# Side-chain swaps in a minibinder against a Pseudoalteromonas protein

The target is a chalcone isomerase domain-containing protein from Pseudoalteromonas.

Target sequence: MYKRQGNYSAGTHPIKFKLTYLRDFEAKEIVKATNEQWEHLGKKGLADKYDSKLLSIWPDIKKGDSLTLITNEQGMSTFYHNDEKIGEINEPQFSSDFLAIWLDKKTSEPKLRKQLLGN

Starting binder sequence: MKLTSKEKIKRIEKEVIALYDEYRKSGEPIEDFLEKVKKILEDNGFNIIAEDPNPLAFPAEDDDGNTYYIVVAEYFNIQAFFVLEPNKKQ

Computed backbone of the complex, before any changes:
Amino acid sequence: MYKRQGNYSAGTHPIKFKLTYLRDFEAKEIVKATNEQWEHLGKKGLADKYDSKLLSIWPDIKKGDSLTLITNEQGMSTFYHNDEKIGEINEPQFSSDFLAIWLDKKTSEPKLRKQLLGN
Amino acid sequence: MKLTSKEKIKRIEKEVIALYDEYRKSGEPIEDFLEKVKKILEDNGFNIIAEDPNPLAFPAEDDDGNTYYIVVAEYFNIQAFFVLEPNKKQ
């Protein structure tokens, strides 16, 4: 009988993390949403630290496009749009803070989960 | 010739995009949508191997024993399907 956890744990490197978007987004919308999620998680100051870099790297997104984060063994981040490299963020903490938006299961019960499950 | 897991994931992505378009128009409960996503994964050869505390997440295994952490995210203005893939293939 299989009882396996997912292959991810915080701080594990190298990793590949692919997001395939379900609708169109402008790059500024994605950055804004990222900052709102970091604020929701209580991670202060990240907008000041990363906004200019993210806006320089991330393109406007069409439905079905992907942004992929690949980290090296030292935790440095490389982004791809579809299969094209579009930039790097050489801050090891970035990948952990970014992935927490989608993978954080250590927060108290998420408000979004209650809304999605009809609570 | 057998599809690779990468090719299967691209197929799943297309199916989930189409399913999500129907879901957002239908008013169906998110749970019904997520069950359909689970079926798409299973029909494409991914075995859901564990329940995750995040109900949007599907820890999954392909036929070769590679593990994936697949999430359908919906936050405010961001709707995405994402896959955490094994990075090492040595």

All structures and binding outcomes described here come from computation, and none has been measured.

## 1. E13N, A50G, E74N

Together, E13N, A50G and E74N leave the starting design, the first parent, a much weaker predicted binder. The binder's helical E13 forms a salt bridge with target K18 and a hydrogen bond to T20, while its other two sites contribute little contact. Neutral asparagine cannot keep that bridge, but the variant has no reliable placement to confirm a cause.

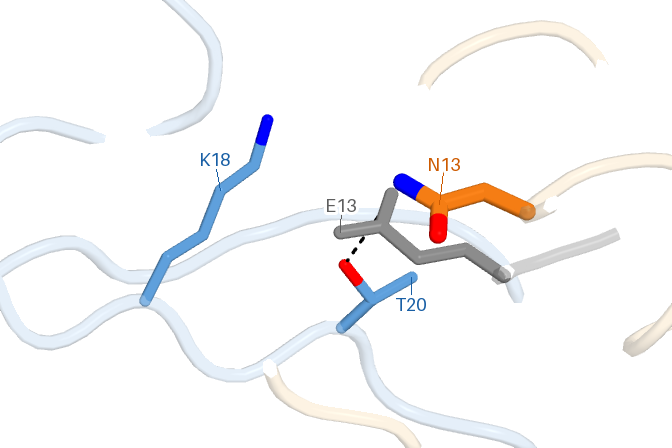
E13N beside target K18 and T20, with the old side chain gray, the new one orange and target residues blue. Here and below, any dashes link polar atoms that lie close in one sampled model; the description keeps to bonds found in a majority of the models.

## 2. I30T, E61K, L84M

The I30T, E61K, L84M variant is predicted to be about as able to bind as the parent, which is retained. The first two swaps give up target L116 and Y2, and binder M84 keeps target Y8 and F17 but releases I15. New contacts with target K63, K111 and Q115 may compensate.

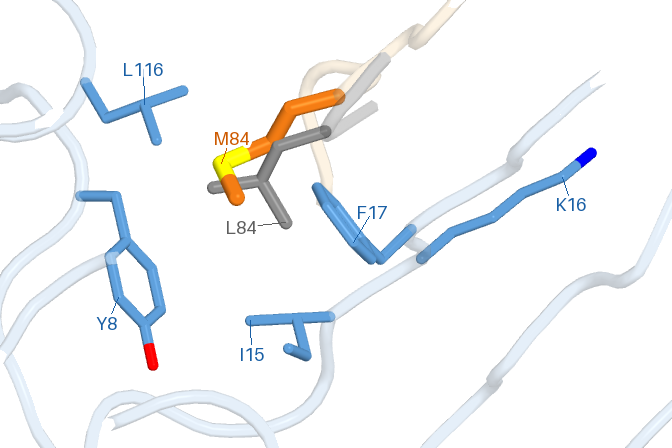
L84M among target Y8, I15, F17 and L116.

## 3. T67H, F81I

According to the structural model, T67H with F81I increases binding, and this variant becomes the parent. Binder H67 packs against target Q5, where threonine only grazed R4. On the binder's fourth strand, I81 preserves the backbone pairing with target T20 and adds contact with L22. Isoleucine suits both a strand and a leucine neighbor, though either swap could explain the gain.

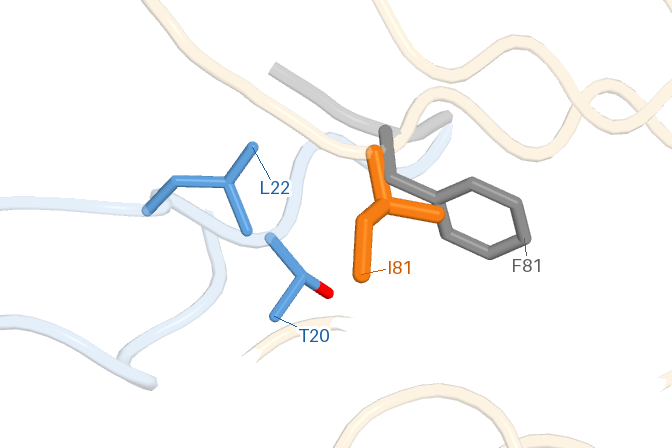
F81I beside target T20 and L22.

## 4. K6R, Y20L

When K6R and Y20L enter the binder's first helix, predicted affinity falls sharply, so the parent stays. Binder K6 lies at the fringe of target D83, and binder Y20 rests on target L22. Losing that aromatic surface may matter, but the variant cannot be positioned with confidence.

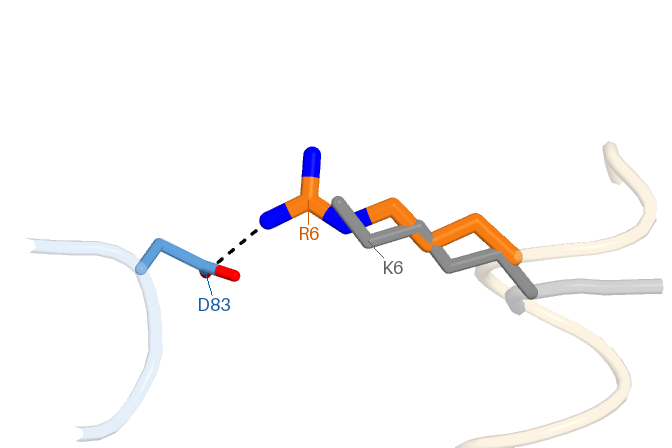
K6R near target D83.

## 5. A50Q, I78V, Q79Y

For the A50Q, I78V, Q79Y variant, the modelled interface binds worse, and the swaps are dropped. Binder I78 contacts target Y21, F25, I30 and A33, whereas the shorter valine reaches only F25. As the binder shifts, its Y79 loses the backbone pairing with target L22 and the hydrogen bond to R23. Both losses plausibly loosen this end of the strand, while binder Q50 merely brushes target R4.

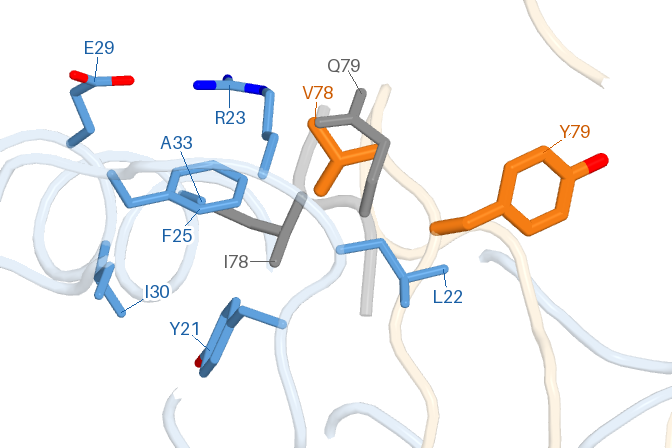
I78V and Q79Y near target Y21, L22, R23, F25, I30 and A33.

## 6. K6E, P59R, Q79P

For K6E, P59R and Q79P, the predicted verdict is favorable, and all three carry forward. The charge reversal gives binder E6 a salt bridge with target K16. Binder P79 keeps the backbone bond to target L22, presumably through its carbonyl, and packs on L22, R23 and F25. Binder R59 gains contact with target R4 despite their like charges. The binder also shifts toward target K111, Q115 and G118, so the credit cannot be divided.

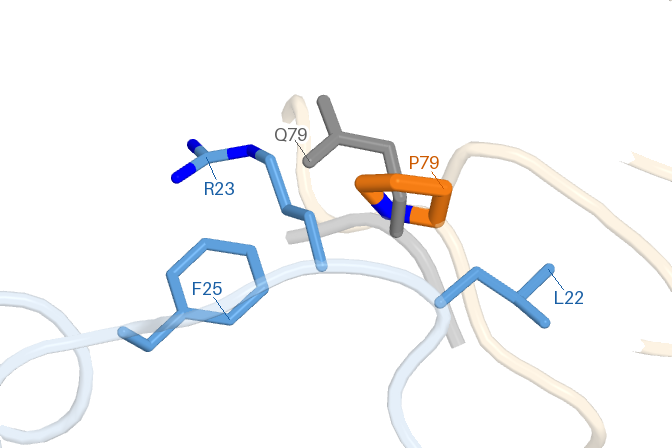
Q79P against target L22, R23 and F25.

## 7. V71L, V72L, N77E

Combining V71L, V72L and N77E yields a weaker predicted binder, and the parent stands. On the binder's third strand, L71 adds target L116 to its contacts with L112 and Q115, and L72 settles against target L22. Binder position 77 remains peripheral. The added contacts do not explain the decline, although leucine favors strands less than valine does.

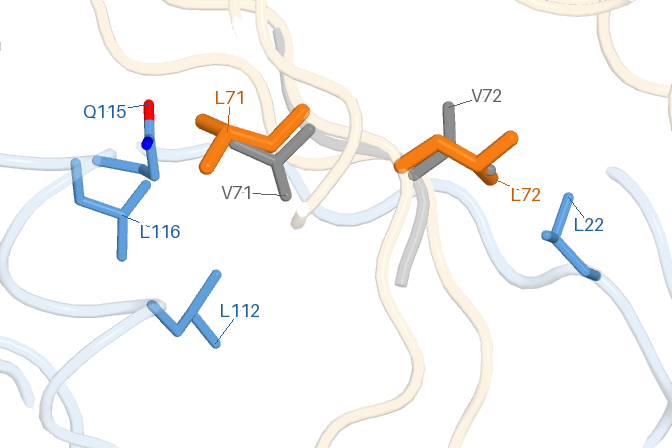
V71L and V72L with target L22, L112, Q115 and L116.

## 8. E51R, K89P

The E51R, K89P variant is expected to be less able to bind and is set aside. Neither original side chain holds the target steadily, and afterward binder P89 only skims target P14. The contacts offer no clear explanation.

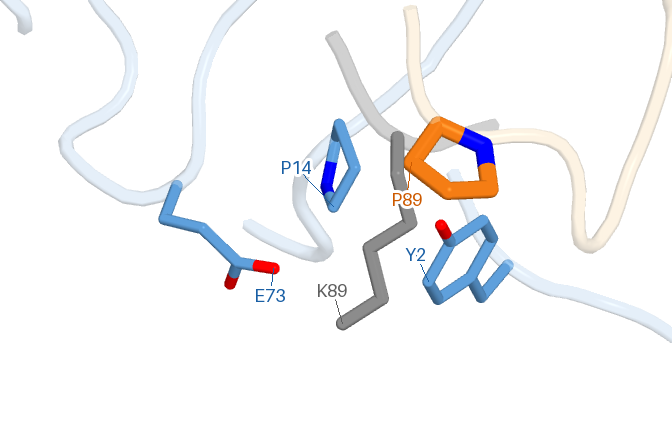
K89P with target Y2, P14 and E73.

## 9. I17S, N54M, P55N

In the model, I17S, N54M and P55N greatly decrease binding and are not kept. Binder I17 packs on target L22 and K63, which the small, polar serine hardly reaches. In a binder loop, N55 keeps target K111 but loses Q115, while position 54 stays marginal. Lost nonpolar packing is a plausible cause, as is the loss of the salt bridge from binder E6 to target K16.

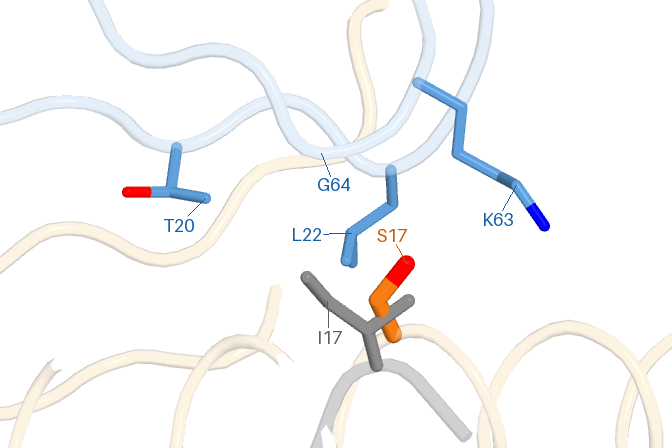
I17S near target T20, L22, K63 and G64.

## 10. A50S, N77V, E85V

With A50S, N77V and E85V in the binder, computed affinity falls, leaving the parent in place. Binder S50 loses alanine's contact with target Y2, while binder V77 gains a backbone hydrogen bond to target R23. Binder V85 still pairs with and packs on target K16, but removing an acid beside that lysine may be costly.

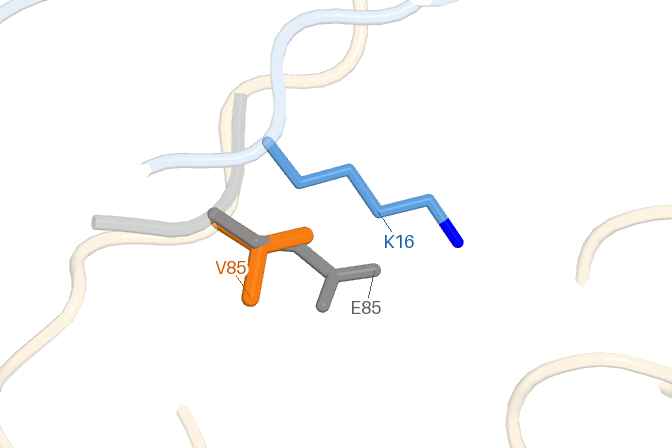
E85V beside target K16.

## 11. A50V, V83F

For the A50V, V83F variant, the predicted interface binds far worse, and neither swap is retained. Binder position 50 again loses target Y2. Binder F83 keeps its backbone pairing with target K18 and adds packing on K16 and K18, while binder D52 releases target Q115. The ring may be too bulky here, though every variant that replaces binder A50 also fares worse.

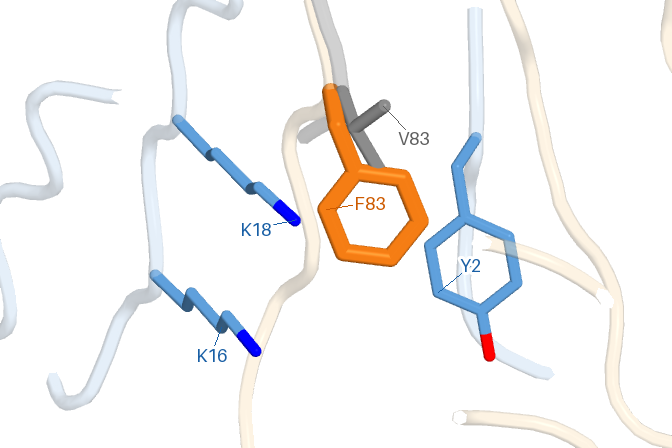
V83F with target Y2, K16 and K18.

## 12. F82M, N87P

For F82M with N87P, the computed verdict is favorable, giving a new parent. Flexible methionine at binder position 82 keeps target F17, L19 and L112 but relinquishes W102. Just beyond the strand, binder P87 trades a backbone bond with target P14 for packing along T12, H13, P14 and I15. That broader contact may drive the gain, but neither swap is tested alone.

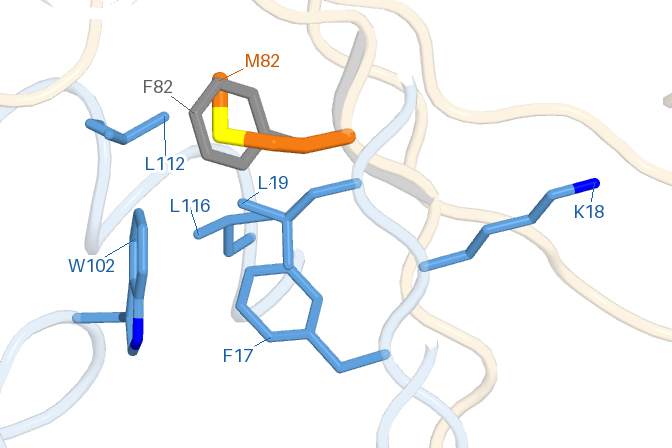
F82M among target F17, L19, W102 and L112.

## 13. D21Y, I81F, E85D

D21Y, I81F and E85D make a much weaker predicted binder and are discarded. Binder Y21 gains packing and hydrogen bonding to the backbone of target L22 and R23, but forfeits the salt bridge with K63. The shorter binder D85 loses the bridge to target K16, and binder F81 loses target L22, reversing the contact gained in variant 3. The new tyrosine contacts apparently cannot offset these losses.

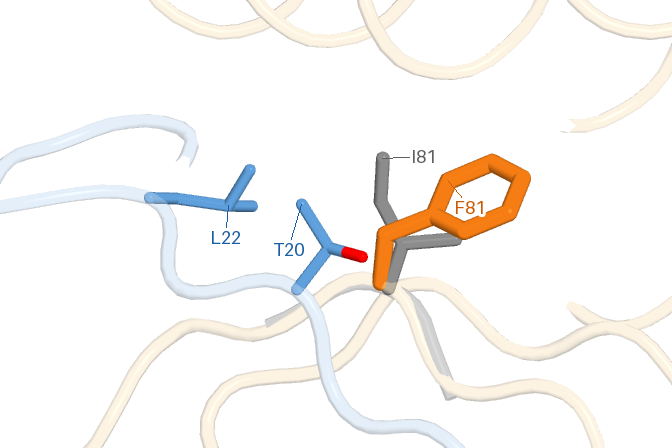
I81F beside target T20 and L22.

## 14. E13H, R59L

The E13H, R59L variant is predicted to be far less able to bind, so the parent remains. Binder H13 still hydrogen-bonds to target T20 but loses the salt bridge with K18, consistent with variant 1 in suggesting that the charge matters. Binder R59, which in this parent hydrogen-bonds to the backbone of target G118, becomes a leucine that packs on target Y2 instead.

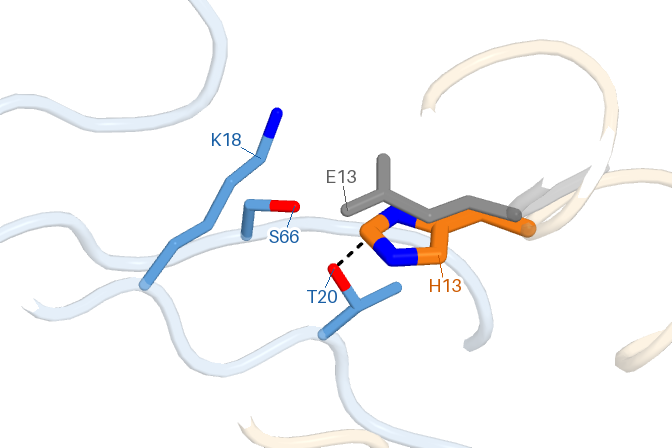
E13H near target K18, T20 and S66.

## 15. N54D, R59P, P79Y

The model has N54D, R59P and P79Y sharply decreasing binding, and none is adopted. Binder D54 gains packing on target K111 and Q115, but binder P59 loses the hydrogen bond to target G118. Binder Y79 keeps its pairing with target L22 yet no longer reaches F25. Alongside variants 5, 6 and 14, this suggests a preference for R59 and P79.

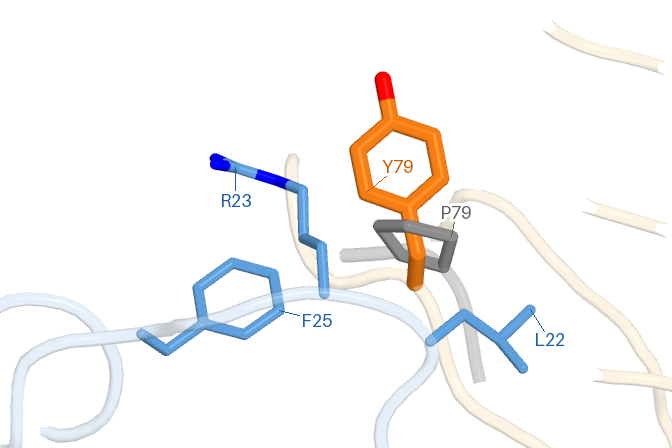
P79Y beside target L22, R23 and F25.

## 16. K8R, N66K, K89N

When K8R, N66K and K89N are introduced, predicted affinity rises, and the swaps are kept. None of these binder positions contacts the target steadily before or after, and contacts with target L116 and R23 are lost elsewhere. The contacts therefore leave the gain unexplained.

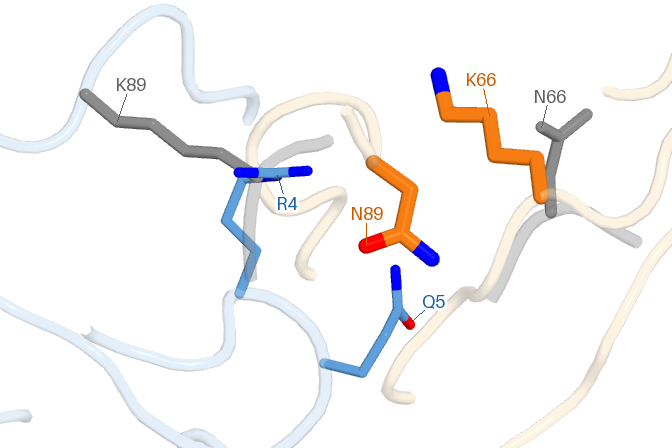
K89N and N66K with target R4 and Q5.

## The best design and what the target favors

Variant 16 is the best design, with far better predicted binding than the start and a confidently modelled interface. It combines the swaps of variants 3, 6, 12 and 16.

Final binder sequence: MKLTSEERIKRIEKEVIALYDEYRKSGEPIEDFLEKVKKILEDNGFNIIAEDPNPLAFRAEDDDGKHYYIVVAEYFNIPAIMVLEPPKNQ

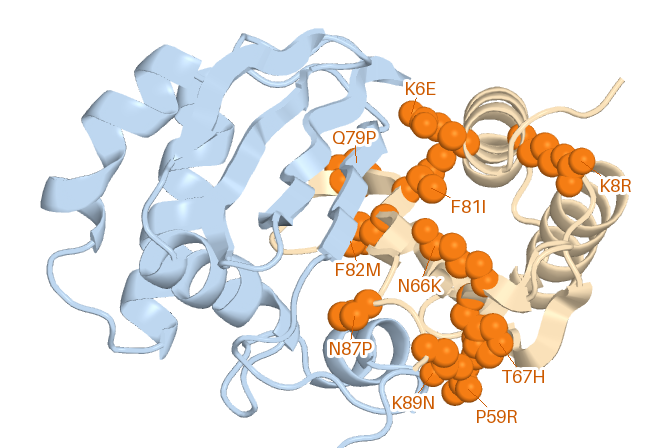
The whole final complex, with the target pale blue, the binder pale orange and side chains that differ from the start as orange spheres.

The predictions favor a binder strand whose positions 79, 81, 83 and 85 pair with the backbone of target L22, T20, K18 and K16. Along it, they favor nonpolar side chains: isoleucine at 78 and 81, proline at 79, valine at 83, methionine at 82 and leucine or methionine at 84, followed by proline at 87. Binder I17 and Y20 help cover target L22, while binder P55, V71 and Y75 pack around target L112.

Acidic side chains are favored opposite the target's lysines, with binder E6 and E85 facing K16, E13 facing K18 and D21 facing K63. Binder R59 and H67 supply hydrogen bonds to target G118 and Q5.

The predictions discourage removing or shortening those acids, shrinking binder I17 or I78, replacing binder A50, and placing aromatic rings at binder positions 79, 81 or 83. Because every variant combines swaps, each single-position preference remains an inference.